# Reshaping a nanobody against the tRNA-binding arm protein of a valyl-tRNA synthetase

A phenylalanine, the only aromatic residue in a mostly helical site, lies among methionines, alanines and many charged side chains. It belongs to our target, a valyl-tRNA synthetase tRNA-binding arm domain-containing protein from Planctomycetota. Every structure and outcome here comes from computation, and none has been tested experimentally.

Target sequence: MEVLHNIIRSARDIRASVNDYRGKAKQPSMRTLPAIAIRADAATCKLIETYRAFILPLAGCDTLTAAPDAPKPRGAMGRVMGALQVYAPVADLIDLAEVRKTDEARLAELKKSMARDAGKLASVDFVRNAKPEVVEQARQRMTELGAQIFALEEHLKELGS

Starting nanobody: EVQLAESGGGLVEPGGSLRLSCAASGRTFSIVLWGWGRQAPGKQRELVATINNDDRTFYVDSVKGRFTISRDNAKNTVYLQMNSLKPEDTAVYYCNAYQEISEYEVESSWGQGTQVTVSS

A model of the two together, with the target as the first chain:
């Protein structure tokens, strides 16, 4: 039962990610993923086949395959939970080249903002003379920028080289 | 350029504690944000904690209250004190840093990682 929940949650999480990218590209949301591929041990694959009709609607996917030697599909997003690996091919669902270009541009913008805030906070004149709320905003922005940069860098790695 | 080296990983029982260290070398004067990330086998690397030059910190919810990030500028070192460790904390822990290259550009650097294993 826990393994079925993990499959369903993984597929829903991947679809949410696809729809986030599609929203940024002003494309309609996907109601379902066309396919997922599952790598799991033989006993788990048998369980998946037994409950296929239950899994598909709850996971929001049209088809699934499950095999102990299932390869990672090209251009896929995935979630791994020990021996259980759930992948969805996404190359036809998002424009990988355009998403990468957009994310790289956003990452560069965030890094420039971090550099500007770092320069301001290193300036004795700024820290002493700017309004306290402006200084505090710059300090808080540093941690926000750090989190946003981290997330984008990891997303770019997931999309591949 | 900055080189980062993590240490302090190991095997620990659930509920135990570890202290990770990350020493920076090279052009360390321009570091503006330190961080720790972790990657469990087959999972995406996730953010754990950050600290800036004004000692503002951030923690992901899963470690909040259990982990503490701190830094020692004299040693160019950042630490992660990990208490109340759980099996789900098992991962390779990576130190990272952002350094200002120019007034318009930062560069990120990552260490090689240190293994933390929490098992009974």
């Amino acid at each position: 039962m826990e393994v079925l929940h993990n499959i369903i949650r993984s597929a829903r999480d991947i679809r949410a990610s696809v729809n986030d990218y599609r929203g940024k590209a002003k494309q309609p949301s996907m109601r379902t993923l066309p396919a997922i591929a599952i790598r799991a041990d033989a006993a788990t694959c048998k369980l998946i086949e037994t409950y296929r009709a239950f899994i598909l609607p709850l996971a929001g996917c049209d088809t699934l395959t499950a095999a102990p030697d299932a390869p990672k599909p090209r251009g896929a997003m995935g979630r791994v939970m020990g021996a259980l690996q759930v992948y969805a091919p996404v190359a036809d669902l998002i424009d990988l080249a355009e998403v990468r270009k957009t994310d790289e541009a956003r990452l560069a913008e965030l890094k420039k903002s971090m550099a500007r805030d770092a320069g301001k906070l290193a300036s004795v004149d700024f820290v002493r003379n700017a309004k306290p709320e402006v200084v505090e905003q710059a300090r808080q922005r540093m941690t926000e920028l750090g989190a946003q940069i981290f997330a984008l860098e990891e997303h770019l790695k997931e999309l591949g080289s | 350029e900055v080189q980062l080296a993590e240490s302090g990983g190991g095997l620990v029982e659930p509920g135990g504690s570890l202290r990770l260290s990350c020493a920076a070398s090279g052009r360390t004067f321009s570091i503006v944000l330190w961080g720790w990330g972790r990657q469990a086998p087959g999972k995406q690397r996730e953010l754990v904690a950050t600290i800036n030059n004004d000692d503002r910190t951030f923690y992901v919810d899963s470690v909040k209250g259990r982990f503490t990030i701190s830094r020692d500028n004299a040693k160019n070192t950042v630490y992660l004190q990990m208490n109340s460790l759980k099996p789900e904390d098992t991962a390779v822990y990576y130190c990272n840093a952002y350094q200002e290259i120019s007034e318009y550009e930062v560069e990120s650097s990552w260490g090689q990682g240190t293994q933390v294993t929490v098992s009974s």

Residues are numbered sequentially along each chain, not by an antibody scheme. The nanobody's CDR2 loop faces target R139, its CDR3 lies along target K111 to A115, and its framework residues L47 and W110 cover the phenylalanine, F150. Each trial makes replacements in the running best, initially the starting nanobody, and is compared with it.

## Trial 1: N52D and S108Y

In CDR2, N52 hydrogen-bonds to the backbone of target R139, while S108 in CDR3 hydrogen-bonds to target E153. Replacing both is predicted to impair binding severely. No reliable pose emerges. Aspartate cannot donate a hydrogen bond as asparagine does, and tyrosine is far larger than serine, so either could be responsible.

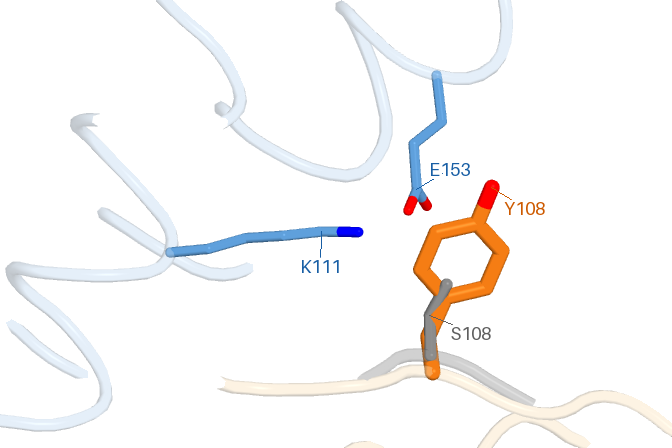
S108Y beside target K111 and E153, with the old side chain gray, the new one orange and target residues blue. Throughout, dashed lines are the polar contacts of just the one model drawn; some don't hold up in repeat predictions, and the text doesn't count them.

## Trial 2: D54E and E105L

D54 in CDR2 rests against target R139 in a salt bridge, and E105 in CDR3 only grazes target A115. The predicted effect is strongly negative. Glutamate keeps the charge, but with no dependable pose, the contacts cannot explain the loss.

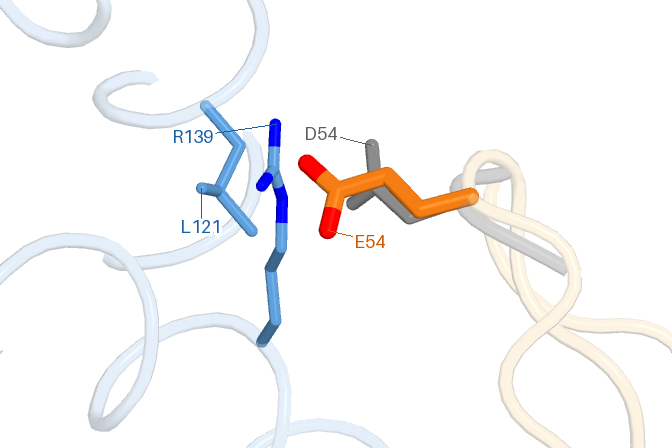
D54E near target L121 and R139.

## Trial 3: N52T and Y104D

N52 has its backbone hydrogen bond to target R139, and Y104 in CDR3 brushes target K112 and A115. This pair is predicted to improve binding, and it enters the running best.

T52 trades the hydrogen bond for packing on target M142, D104 lies against target K112, and binder R56 gains contact with target T143. Threonine's methyl group may suit the methionine, and an acid may suit the lysine's surroundings, but their contributions cannot be separated.

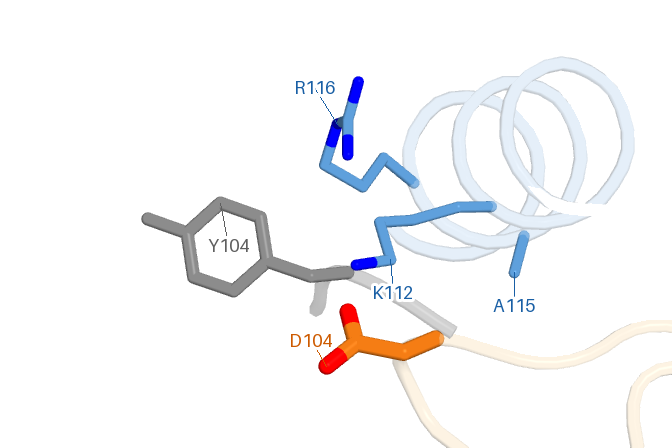
Y104D with target K112, A115 and R116.

## Trial 4: R56W, D104W and S108R

R56 in CDR2 forms a salt bridge with target E136 and touches T143 and the like-charged R139. D104 contacts target K112, and S108 now hydrogen-bonds to target K111 and E153. Together the replacements are expected to hurt.

W56 lies on E136 and R139, W104 makes only glancing contacts, and binder V32 loses target M114. R108 gains salt bridges to target E153 and E154, which apparently do not repay what is lost.

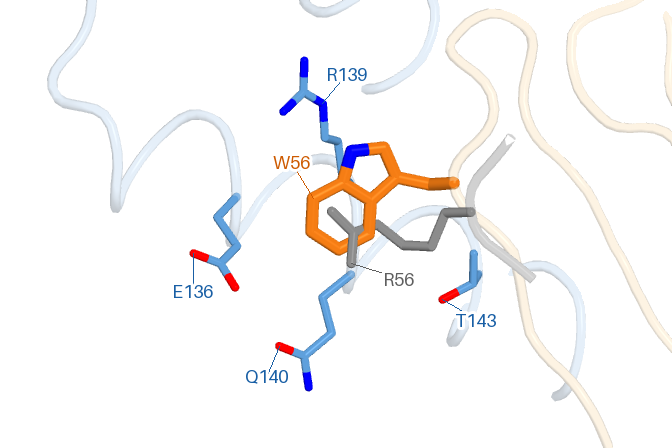
R56W among target E136, R139, Q140 and T143.

## Trial 5: Y98H and V106P

Both positions are in CDR3: Y98 presses on target M114 and I149, and V106 on target K111, M114 and A115. The change is predicted to destabilize the complex greatly, leaving no trustworthy pose. Histidine offers less hydrophobic surface and proline constrains the backbone, and either might disturb the packing around M114.

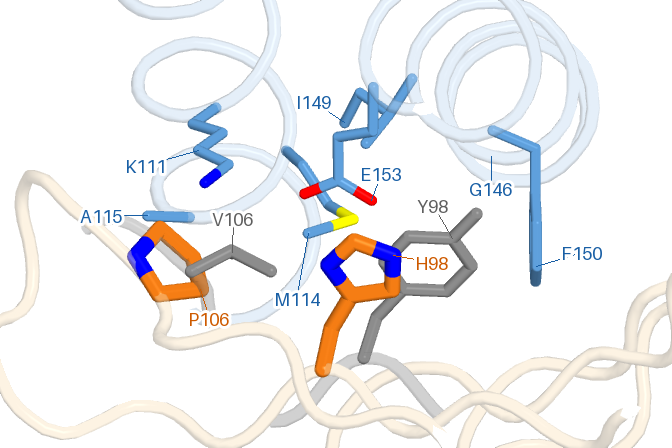
Y98H and V106P with target K111, M114, A115 and I149.

## Trial 6: Y98I and S108D

Y98 covers target M114 and I149, next to the hydrogen bonds from S108 to target K111 and E153. These replacements are expected to hurt badly. The nanobody finds no convincing placement. Aspartate would put a negative charge beside E153, a plausible cost, though isoleucine's different shape may also matter.

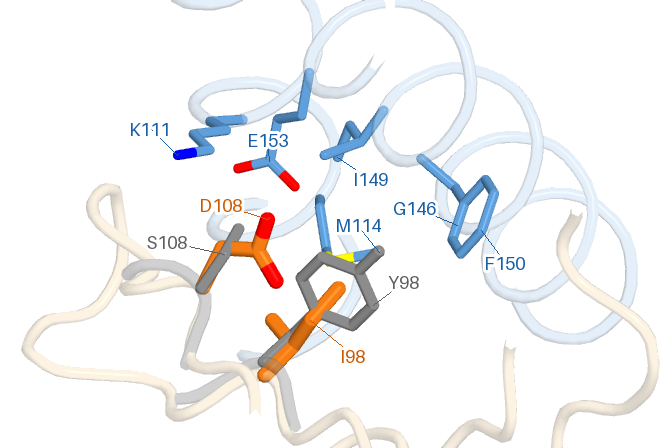
Y98I and S108D near target K111, M114, I149 and E153.

## Trial 7: E105D and S108I

E105 scarcely reaches target A115, whereas S108 bonds to target K111 and E153. Here the predicted effect is negative and large. The nanobody shifts to another pose, with I108 on target M1 and F54 and no steady contact for D105. Isoleucine's side chain cannot hydrogen-bond, which may help dislodge the loop.

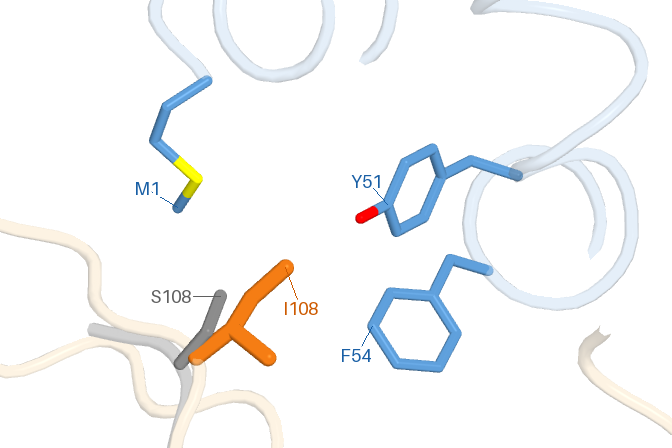
S108I with target M1, Y51 and F54.

## Trial 8: T52S and V106F

T52 sits on target M142, and V106 nestles against target K111, M114 and A115. The pair is predicted to impair binding sharply, and no pose is credible. Serine removes a methyl group, while phenylalanine may be too bulky to lie against the helix.

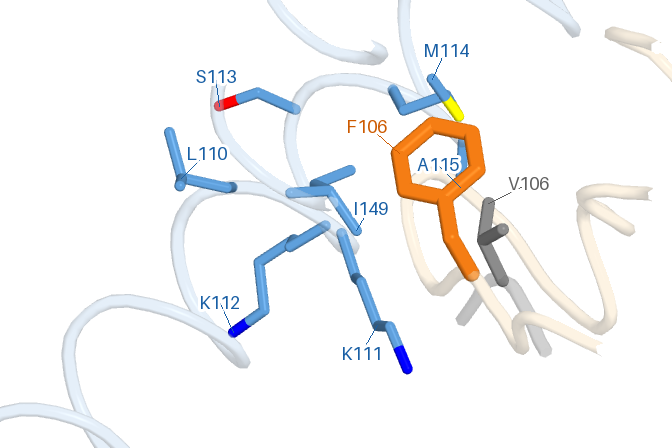
V106F beside target K111, M114 and A115.

## Trial 9: S102V and S108K

S102 in CDR3 skims target A115, and S108 hydrogen-bonds to target K111 and E153. The variant is predicted to destabilize the complex. V102 has no lasting contact, and K108 forms a salt bridge with E153 but loses the bond to K111. A short hydroxyl side chain may fit between these opposite charges better than a long, positive one.

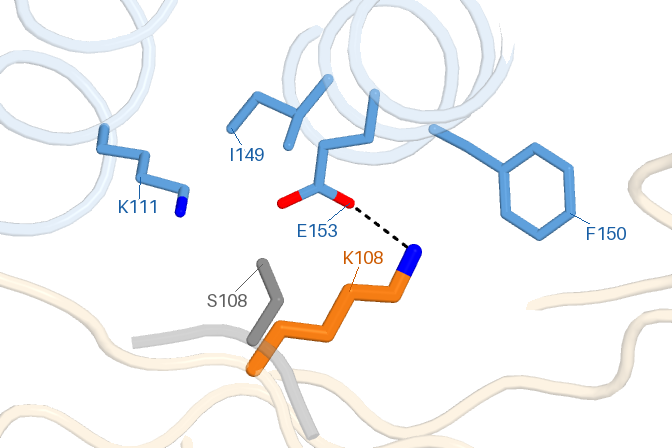
S108K with target K111, F150 and E153.

## Trial 10: R56Y and D104Y

R56 pairs with target E136, and D104 leans on target K112. Swapping both for tyrosine leaves predicted binding about the same, so the running best stays.

Y56 spreads over target E136, R139, Q140 and T143, while Y104 makes only light contact. Elsewhere, binder K43 meets target D13, and binder Q44 and Y98 hydrogen-bond to target E158 and the G146 backbone, respectively. These gains may offset the missing salt bridge.

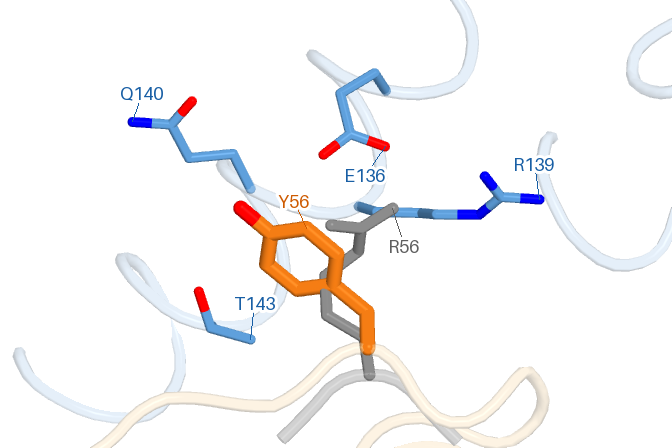
R56Y against target E136, R139, Q140 and T143.

## Trial 11: T50Y and Y98L

T50 in CDR2 lightly touches target T143, and Y98 rests on target M114 and I149. Changing them is expected to hurt a great deal. No reliable pose is available to show whether tyrosine crowds position 50 or leucine fits poorly at 98.

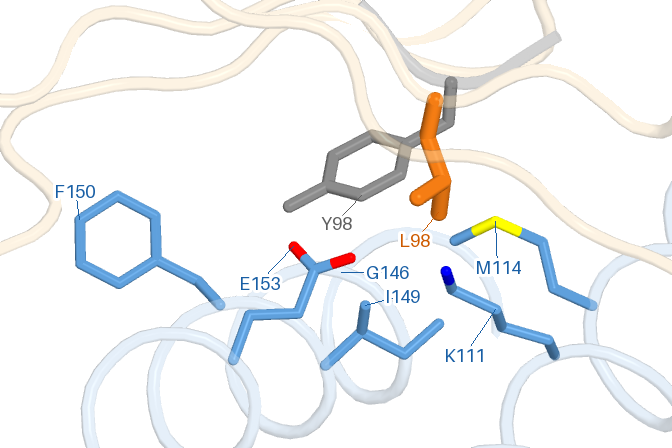
Y98L near target M114, I149 and F150.

## Trial 12: R56S and Y98F

R56 supplies the salt bridge to target E136, and Y98 the packing on target M114 and I149. The predicted effect is negative.

F98 keeps both contacts and adds target G146, but S56 retains only target R139. Binder R45 gains target F150, while V32 loses M114. Giving up the salt bridge without new packing at 56 is a likely cost, though the lost tyrosine hydroxyl could contribute.

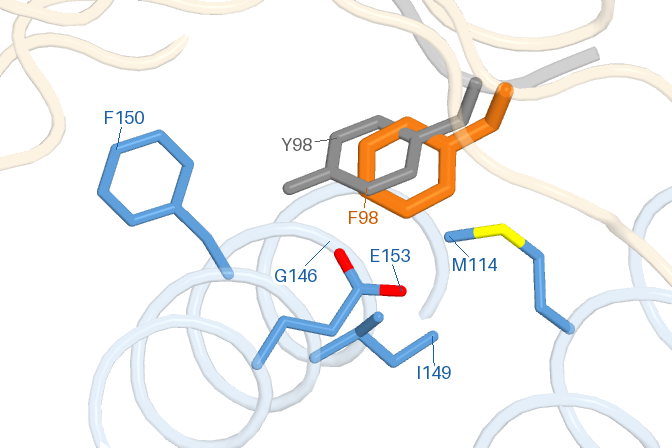
Y98F with target M114, G146 and I149.

## Trial 13: D54Y, E100P and D104N

D54 forms its salt bridge with target R139, E100 in CDR3 grazes target A115, A118 and G119, and D104 contacts target K112. The three replacements are predicted to stabilize the complex and are carried forward as the new running best.

Y54 packs on target L121 and R139 and hydrogen-bonds to the R139 backbone. P100 just reaches A118, N104 stays on K112, and binder R56 loses target T143. The ring may make better use of arginine's long flank than the acid made of its charge. Proline may also stiffen CDR3, so no single replacement can claim the gain.

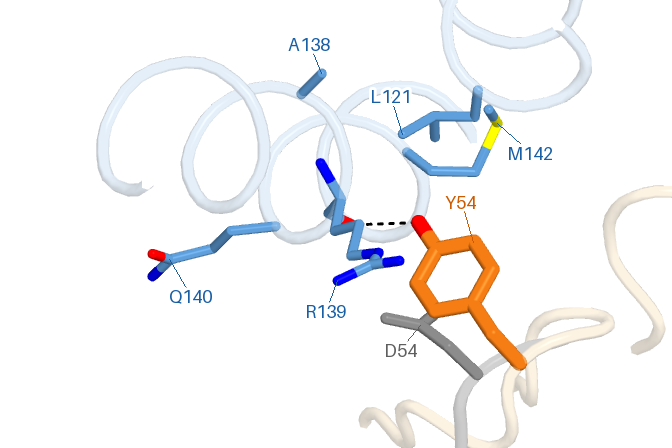
D54Y beside target L121, R139 and M142.

## Trial 14: V32Y and T52R

V32 in CDR1 sits against target A118, and T52 now only brushes target M142 and T143. Enlarging both is predicted to impair binding drastically. No convincing pose remains, perhaps because the side chains lack room or because R52 brings positive charge near target R139.

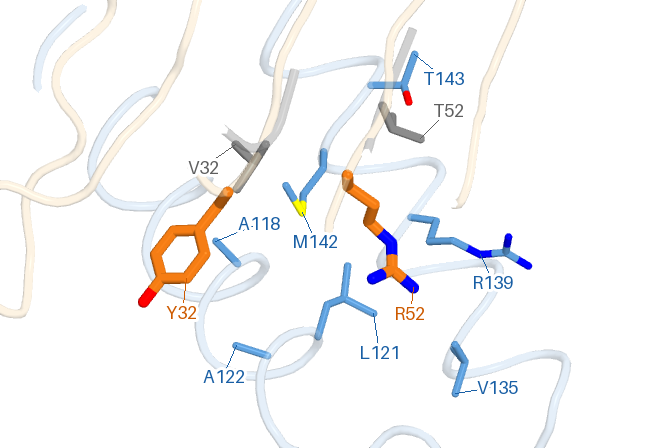
T52R and V32Y near target A118, R139, M142 and T143.

## Trial 15: Y54V, N96F and Y98V

Y54 engages target L121 and R139, N96 in CDR3 has marginal contact with target F150, and Y98 lies on target M114 and I149. The predicted effect is roughly neutral, and the running best is kept.

V54 retains only R139 and V98 only M114, but F96 packs against F150. Binder L33 gains M114, and V32 moves from target A118 to M142. New hydrophobic contacts seem to compensate, so neither tyrosine is indispensable.

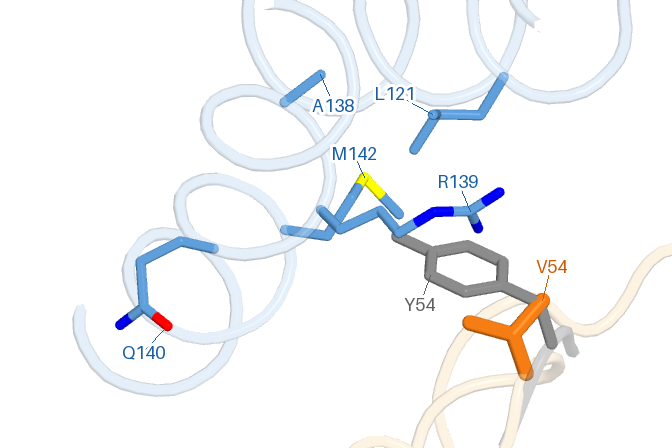
Y54V with target L121, R139 and M142.

## Trial 16: Y98H and S102R

Y98 packs against target M114 and I149, and S102 is at the edge of target A115. This pair is expected to make little difference and is not adopted.

H98 preserves both contacts, and R102 remains peripheral. Binder W110 takes over from S108 in hydrogen-bonding to target E153, and R45 gains target F150. Histidine's acceptability here points to V106P as the likelier problem in trial 5, although the surrounding sequence differs.

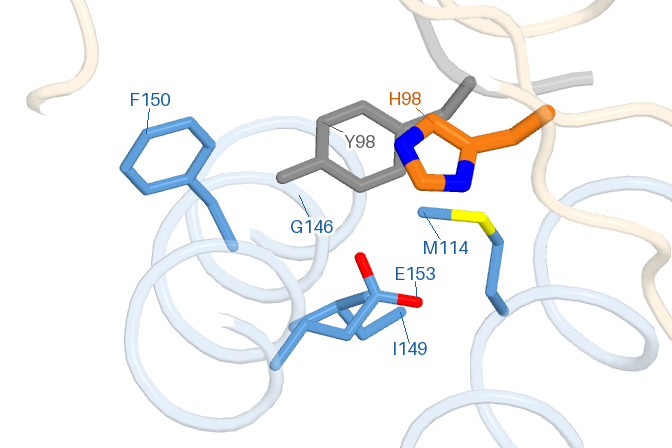
Y98H with target M114, I149 and E153.

## The resulting design

The best design overall comes from trial 13 and differs from the start by N52T, D54Y, E100P and Y104N. It is predicted to improve binding greatly over the starting nanobody, with moderate confidence in the modelled interface.

Final sequence: EVQLAESGGGLVEPGGSLRLSCAASGRTFSIVLWGWGRQAPGKQRELVATITNYDRTFYVDSVKGRFTISRDNAKNTVYLQMNSLKPEDTAVYYCNAYQPISENEVESSWGQGTQVTVSS

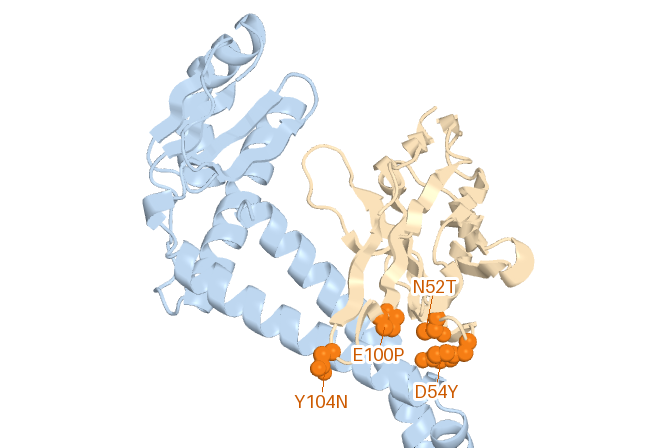
The final complex, with the target pale blue, the binder pale orange and side chains that differ from the start as orange spheres.

## What this target wants

The predictions favor hydrophobic cover on two patches: binder Y98 and V106 around target M114, and binder L47 and W110 on target F150. Position 98 can accept histidine or valine in some combinations. At target R139 they favor tyrosine at binder position 54, with threonine at 52 nearby, and a proline at 100 and asparagine at 104 accompany these in the best design.

Polar partners complete the modelled interface: binder R56 for target E136, S108 for E153, R45 for E154 and Q44 for E158. Broad packing by tyrosine may substitute at 56.

The predictions argue against replacing S108, putting proline or a large ring at 106, or adding bulk at 32, 50 and 52. A new salt bridge is no guarantee of a gain. Because every trial combines replacements, these cautions are inferences rather than verdicts on single residues.